Mutations in a minibinder against inosine-5-monophosphate dehydrogenase

The target is inosine-5-monophosphate dehydrogenase from Fastidiosibacteraceae, possibly a single domain of it.

Target sequence: MHSKLKEIVNKEKRVFSISANSSLFEAAQKMAEHKVGSLLVIDNDEFHGIITERDFLFKVSARNQDLKKHIVADIMSEQIISMNHNQTAQEALQLMTEKRIRHLPVYDDNNTFLGLLSIGDLSKWASSRYHQKHDEVESLVNYIQQ

Starting binder, 78 residues: MKYITFKEYAKILEKLKEEEDAAFDSGSIEAINKVYLKGLALFIAYVDFVFSGKLAEDPQLPAEEFKELVEEYYREFQ

Modelled complex:
């Protein structure tokens, strides 16, 4: 896992954003429409955090909250951990594991945003090296029926 | 018609969190990504029900319809 993040980050993958003052309804709609697990929270061209599918699952649906009565700022993650494009896939996995996160913003040496690295991007990269094999697809049916 | 009660839904989320914790503790890319995709499928299916107006004021989820939608999204993401 010595490959650099600039080799792994999919620069053509769109990264979506939302305002901290937007409703959770609008944010959820945007995430479901684009089938993404996160949105960058940006106001006045400044990065304030990330809102993720986990935020919705555990802070909203688990509490039966009304999406129209809350805003992104109420549940978003304000502390953002990012990486430089010259760091490695191993460092990204270690950071994801230590901080228990699945998305990492990646920047170049000029502090230009290059993209959002996901655990899925790392998984695809690992699979292309032919060491990825052990995947039995576990149906979510077991979670619902148990 | 059978429904998933809110209490049953909360247990599904608790189980997902337990698997998530185990995946991160393992450090396995595959395990972490698998739980991520399960959570994403669950989230999108939940949102679809919210936006379709199928959730009444009582937040019960139609068990078979919800299960099928979650499974469909999970397969799509593989």
């Amino acid at each position: 896992m010595h490959s650099k993040l600039k080799e792994i980050v999919n620069k053509e993958k769109r990264v979506f954003s939302i305002s901290a003052n937007s409703s959770l309804f609008e944010a959820a709609q945007k995430m479901a429409e684009h089938k993404v697990g996160s949105l960058l929270v940006i106001d006045n061209d400044e990065f304030h955090g990330i809102i993720t599918e986990r935020d919705f699952l555990f802070k909203v649906s688990a509490r039966n909250q009304d999406l129209k009565k809350h805003i992104v700022a109420d549940i978003m993650s304000e502390q953002i951990i990012s990486m430089n494009h010259n760091q490695t896939a191993q460092e990204a996995l270690q950071l994801m594991t230590e901080k228990r996160i699945r998305h990492l913003p990646v920047y170049d040496d000029n502090n230009t945003f290059l993209g959002l690295l996901s655990i899925g991007d790392l998984s695809k990269w690992a699979s292309s090296r032919y060491h990825q094999k052990h995947d039995e697809v576990e149906s979510l049916v077991n979670y619902i029926q148990q | 018609m059978k429904y998933i009660t809110f209490k049953e839904y909360a247990k599904i989320l608790e189980k997902l969190k337990e698997e998530e914790d185990a995946a991160f503790d393992s450090g396995s890319i595959e395990a972490i990504n698998k739980v991520y995709l399960k959570g994403l499928a669950l989230f999108i299916a939940y949102v679809d029900f919210v936006f379709s107006g199928k959730l009444a004021e009582d937040p019960q989820l139609p068990a078979e319809e919800f299960k099928e939608l979650v499974e469909e999204y999970y397969r799509e993401f593989q």

All structures and changes in binding described here are computed predictions, not measurements.

The first candidate makes I32W and F77E in the starting binder, which serves as the baseline. I32 rests against target I119, and F77 against target K35. Relative to the baseline, the pair makes the predicted interaction much weaker. W32 spreads onto target M96, T97 and R102, the binder shifts, and its F24 loses target R102. E77 only grazes K35, despite the opposite charge. The indole probably crowds a patch F24 already occupies, though F77E may share the cost.

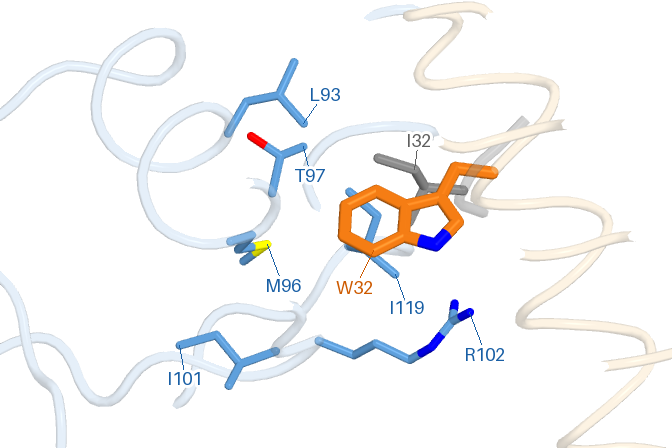
I32W near target M96, T97, R102 and I119, with the old side chain gray, the new one orange and target residues blue. Only one of the repeated predictions is pictured each time, with dashes for its possible hydrogen bonds; the text follows the consensus of the predictions, so the two can differ.

Next come I29A and K38R. Binder I29 lies against target M1, L93, L122 and S123, while K38 has no steady partner. The predicted interaction is essentially unaffected, so the baseline stays. A29 keeps all those neighbors except M1, R38 finds no partner, and binder N33 loses its hydrogen bond to target S123. Neither that bond nor the full bulk of isoleucine appears essential.

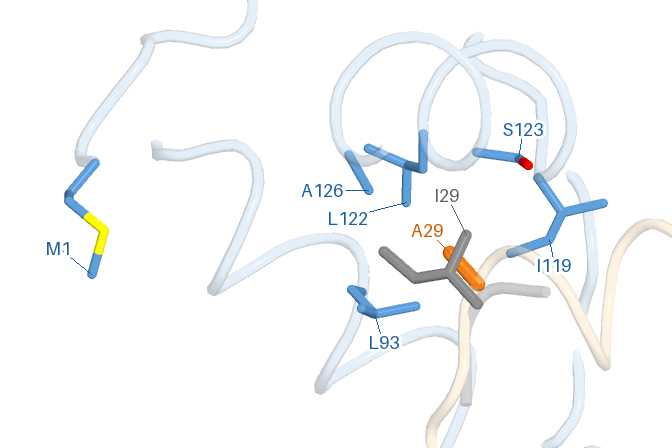
I29A near target M1, L93, L122 and S123.

F6R and K34R alter the first and second helices. Binder F6 covers target A62, R63 and N64, and K34 makes no lasting contact. The computed verdict is neutral. R6 retains only N64, and R34 stays unengaged, which suggests that the phenyl ring contributes little on this target loop.

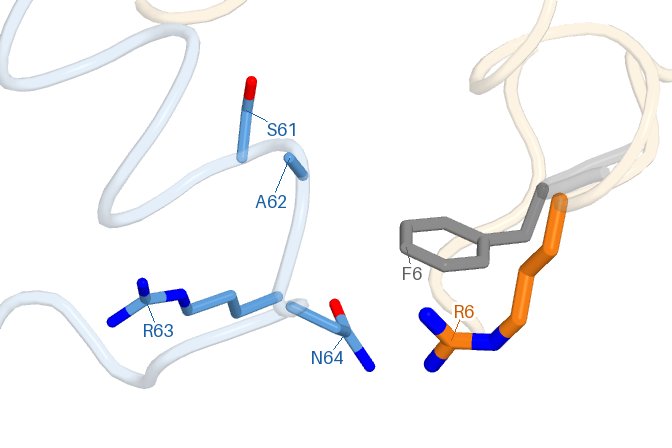
F6R beside target A62, R63 and N64.

F6Y adds a hydroxyl to that same ring, and L16S replaces a binder leucine that just brushes target L57 and F58. This variant is predicted to bind less strongly than the baseline. Y6 touches only A62. S16 forms a hydrogen bond to target R54, but binder E20 no longer lies against that arginine. The new bond may be poor compensation for removing a hydrophobic side chain beside L57 and F58.

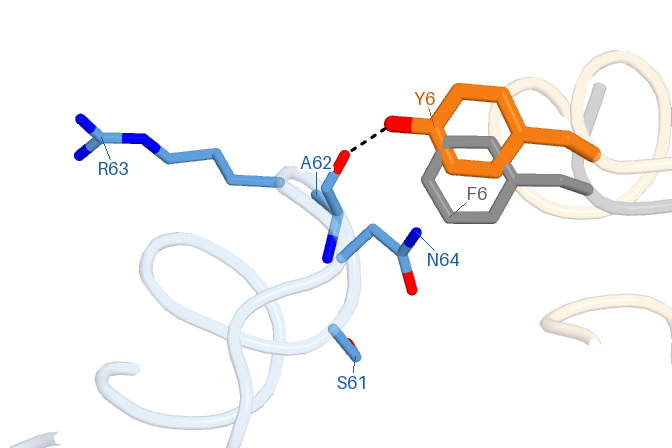
F6Y, from the candidate with L16S, near target A62, R63 and N64.

F6Y is then paired with K15T, at a binder position with no steady target contact. The modelled interaction is neither stronger nor weaker than the baseline's. Y6 now only skims target S61 and R63, and T15 has no partner. Since tyrosine is tolerated here, L16S is the likelier cause of the previous loss.

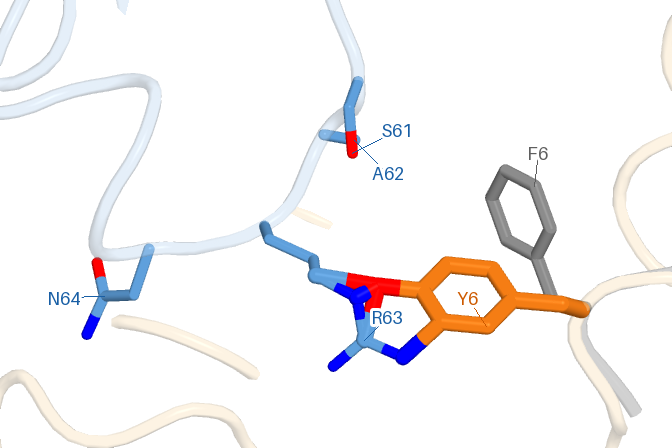
F6Y, from the candidate with K15T, near target S61 and R63.

A41Y and E76Y introduce tyrosines into the second and third helices. Binder A41 has no steady target contact, whereas E76 leans on target K35. The predicted interaction suffers. Neither tyrosine engages the target, binder Y73 loses K35, and binder I44 loses target A32. A large ring at 41 could disturb how the binder's helices fit together, but the contacts do not establish which mutation is responsible.

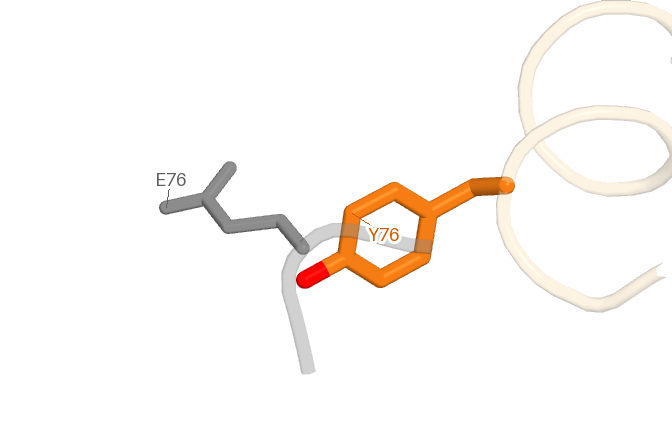
E76Y, with the old binder laid onto the new pose and no target residue close enough to be drawn.

The next candidate combines K34L, at the unengaged binder lysine, with E76M, which again removes the acid beside target K35. The predicted verdict is no real change. Neither new side chain holds a steady contact. E76 therefore looks dispensable in this baseline, and the previous loss more likely reflects one of the added rings than the missing charge.

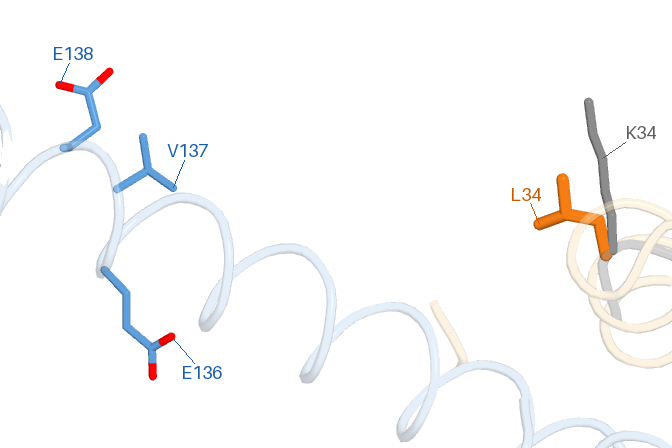
K34L near target E136, V137 and E138.

E30L and Q78R change binder residues that have no steady hold on the target. The variant is expected to bind about as strongly as the baseline, which is retained. L30 lightly touches target S123, R78 gains no partner, and the backbone hydrogen bond between binder D21 and target R100 drops out. Such a marginal hydrophobic contact seems to offer little.

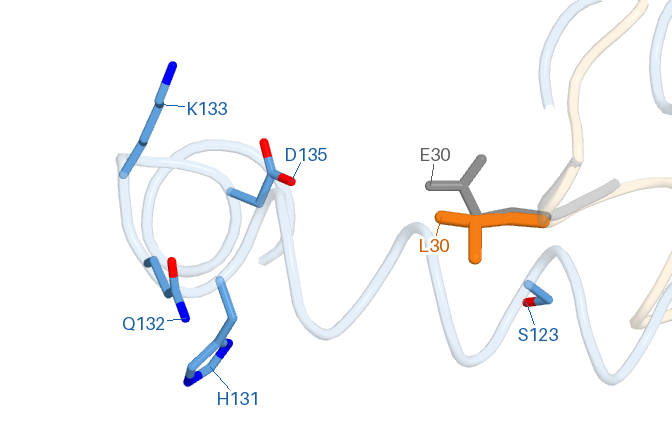
E30L near target S123, H131, Q132 and K133.

K17E and E19P both fall in the first helix. Binder K17 lies on target F58, close to the like charge of R54, and E19 has no regular partner. Against the baseline, the pair weakens the predicted interaction. E17 keeps F58 and removes the charge conflict but forms no salt bridge with R54, while binder D21 loses its bridge to target R100. Proline lacks the backbone NH a helix needs, so P19 may distort the stretch carrying E20 and D21. The charge reversal cannot be judged separately.

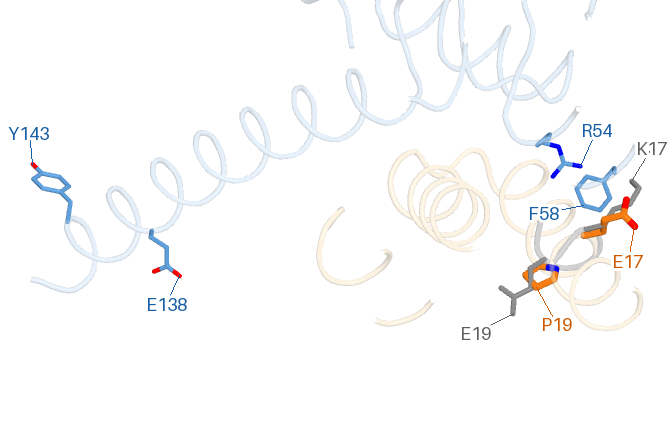
K17E and E19P with target R54 and F58.

E19Q makes a milder change at that noncontacting position, alongside F43L. Binder F43 sits among target A28, M31, E53, F56 and L57. The modelled interaction suffers. Q19 remains unengaged, and L43 reaches only E53 and F56. New contacts appear elsewhere, including binder L40 on target V36, without making up the difference. Leucine probably underfills this largely hydrophobic pocket, although a cost from losing E19 is not excluded.

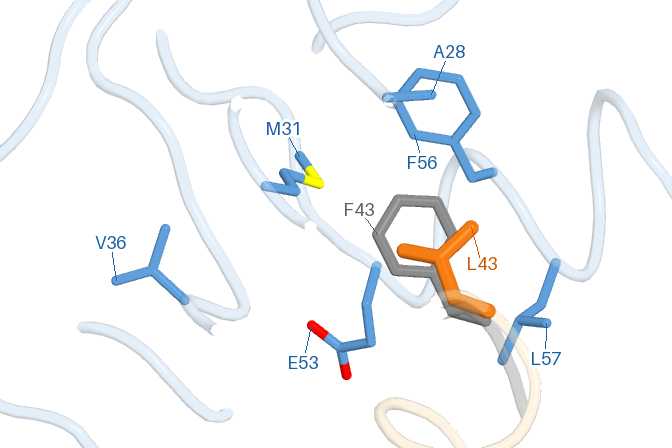
F43L among target A28, M31, E53, F56 and L57.

L13E and Y36N put polar side chains into the interface. Binder L13 touches target L57 and A62, and Y36 spans target E53, R102, H103 and I119. The computed verdict is a loss. E13 keeps only L57, while N36 hydrogen-bonds to R102 but gives up E53 and H103. The binder shifts, and its Y9 separates from target S61. Both a charge against a nonpolar surface and the removal of a broad ring are plausible penalties.

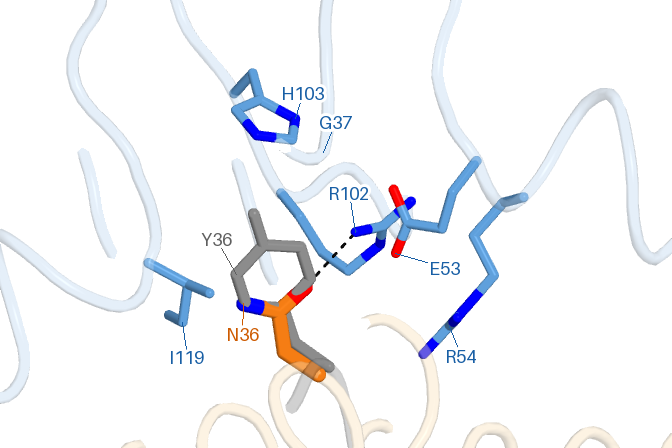
Y36N near target E53, R102, H103 and I119.

L13Y enlarges the binder leucine on target L57 and A62, and F77L shrinks the ring on target K35. The variant is predicted to bind more weakly than the baseline. L77 still touches K35, while Y13 trades A62 for F58. Nearby, binder F6 loses A62, Y9 loses its hydrogen bond to target S61, and Y46 comes off S61 too. The clustering of these losses suggests that tyrosine fits poorly at 13, though it is not tested alone.

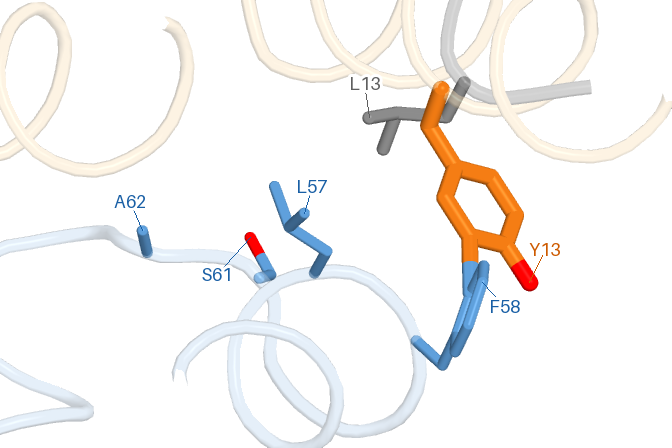
L13Y near target L57, F58, S61 and A62.

Y36L and I44A reduce side chains on the second helix: the binder tyrosine reaching target E53, R102, H103 and I119, and the isoleucine against target A32 and K35. Together they make the predicted interaction far weaker than the baseline's. L36 misses E53 and H103, just as asparagine does, and A44 has no steady contact. Binder F43 also loses target A28. The helix likely needs more bulk along this face, but the cost cannot be divided between the mutations.

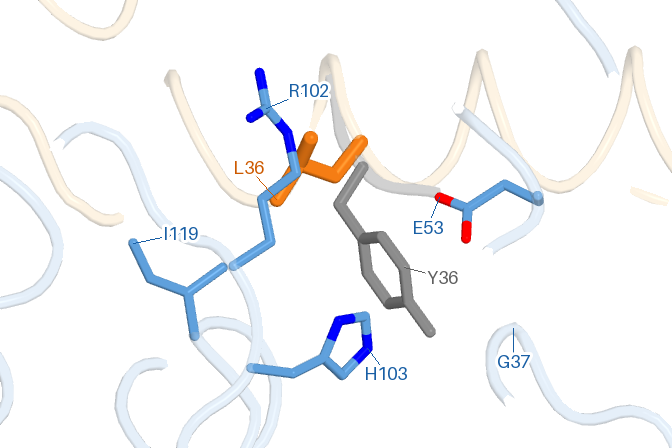
Y36L near target E53, R102, H103 and I119.

F24L and L40F remove a ring at one site and add one at another. Binder F24 nestles against target M96, T97, R100, I101 and R102, while L40 only grazes target K35, V36, G37 and E53. The predicted interaction suffers greatly. L24 retains just T97 and R100. F40 presses against the residues that leucine grazed, but binder I44 loses K35. An underfilled site at 24, crowding at 40, or both could account for the result.

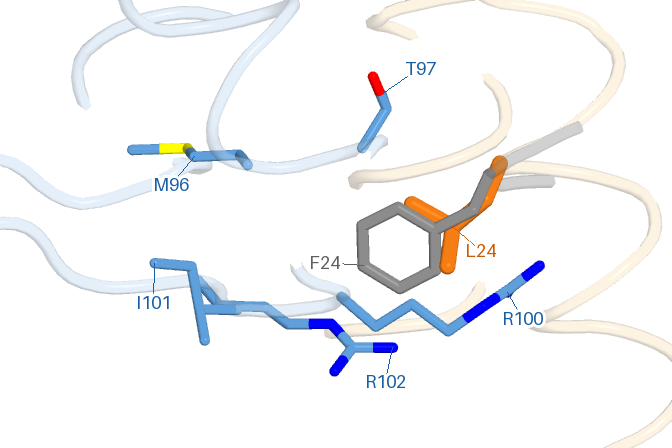
F24L near target M96, T97, R100, I101 and R102.

F6H and A10V lie a helical turn apart. Binder F6 covers target A62, R63 and N64, and A10 has no steady contact. The predicted verdict is a gain, and both mutations enter the baseline. H6 touches A62 and N64 and forms a hydrogen bond to the A62 backbone. V10 just reaches A62, and binder L13 adds target F58. A compact polar ring may suit the exposed backbone here, with valine filling nearby space, though neither can be credited alone.

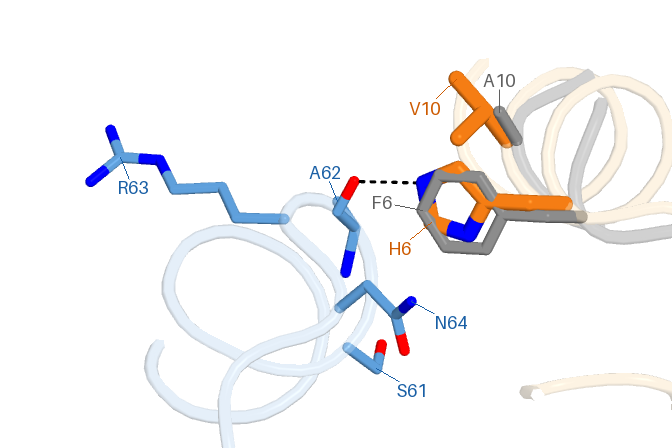
F6H and A10V beside target S61, A62, R63 and N64.

I44M and P59G are made on this new baseline. Binder I44 contacts target A32 and K35, and P59, in a binder loop, contacts target N64. The variant is predicted to bind more strongly than the baseline, and both mutations are kept. M44 has the same partners as isoleucine, while G59 scarcely meets N64. Binder V10 settles onto target A62, L40 onto E53 and F51 onto A28, although L13 loses F58 and Y36 loses a hydrogen bond to H103. Flexible methionine or a freer loop may let the helices seat better, but the direct contacts do not explain the gain.

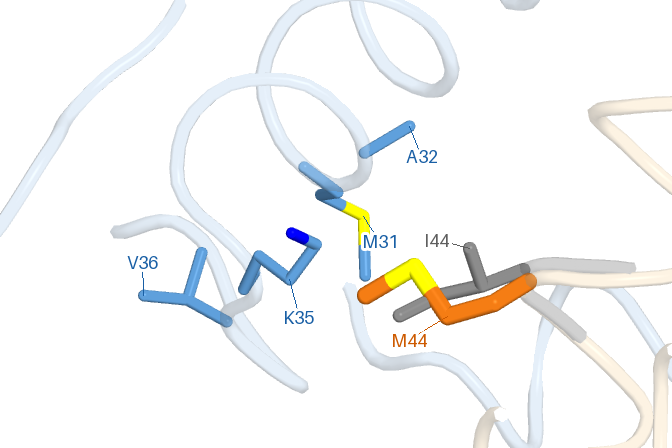
I44M near target M31, A32, K35 and V36.

This design, carrying F6H, A10V, I44M and P59G, is the best overall. Its predicted binding is far better than the starting binder's, and its interface is modelled with confidence.

Final sequence: MKYITHKEYVKILEKLKEEEDAAFDSGSIEAINKVYLKGLALFMAYVDFVFSGKLAEDGQLPAEEFKELVEEYYREFQ

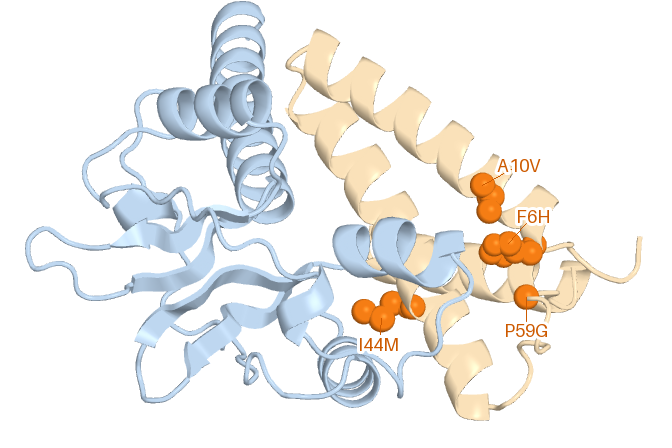
The final complex, with the target pale blue, the binder pale orange and side chains that differ from the start as orange spheres.

For this target, the predictions favor keeping aromatic side chains at binder F24, against target M96, T97, R100 and R102; at Y36, across E53, R102, H103 and I119; and at F43, in the pocket around M31, F56 and L57. Every candidate that shrinks one of these does worse, though always with a second mutation present. Medium-sized aliphatic residues appear to suit binder 13, 16, 32 and 40, and methionine at 44 with glycine at 59 is favored. Near target A62, the preferred combination is histidine at binder 6 with valine at 10.

The best model also retains salt bridges from binder E20 to target R54 and R102 and from D21 and D25 to R100, the hydrogen bond from Y9 to target S61, and F51 against target F25, A28 and Q29. These residues are never mutated, so their value is inferred from structure alone. Binder 15, 29, 30, 34, 38 and 78 tolerate the changes tried, as does 76 with methionine. The predictions argue against large rings at 13, 32, 40 or 41, proline within the first helix, and trading hydrophobic bulk for an isolated hydrogen bond.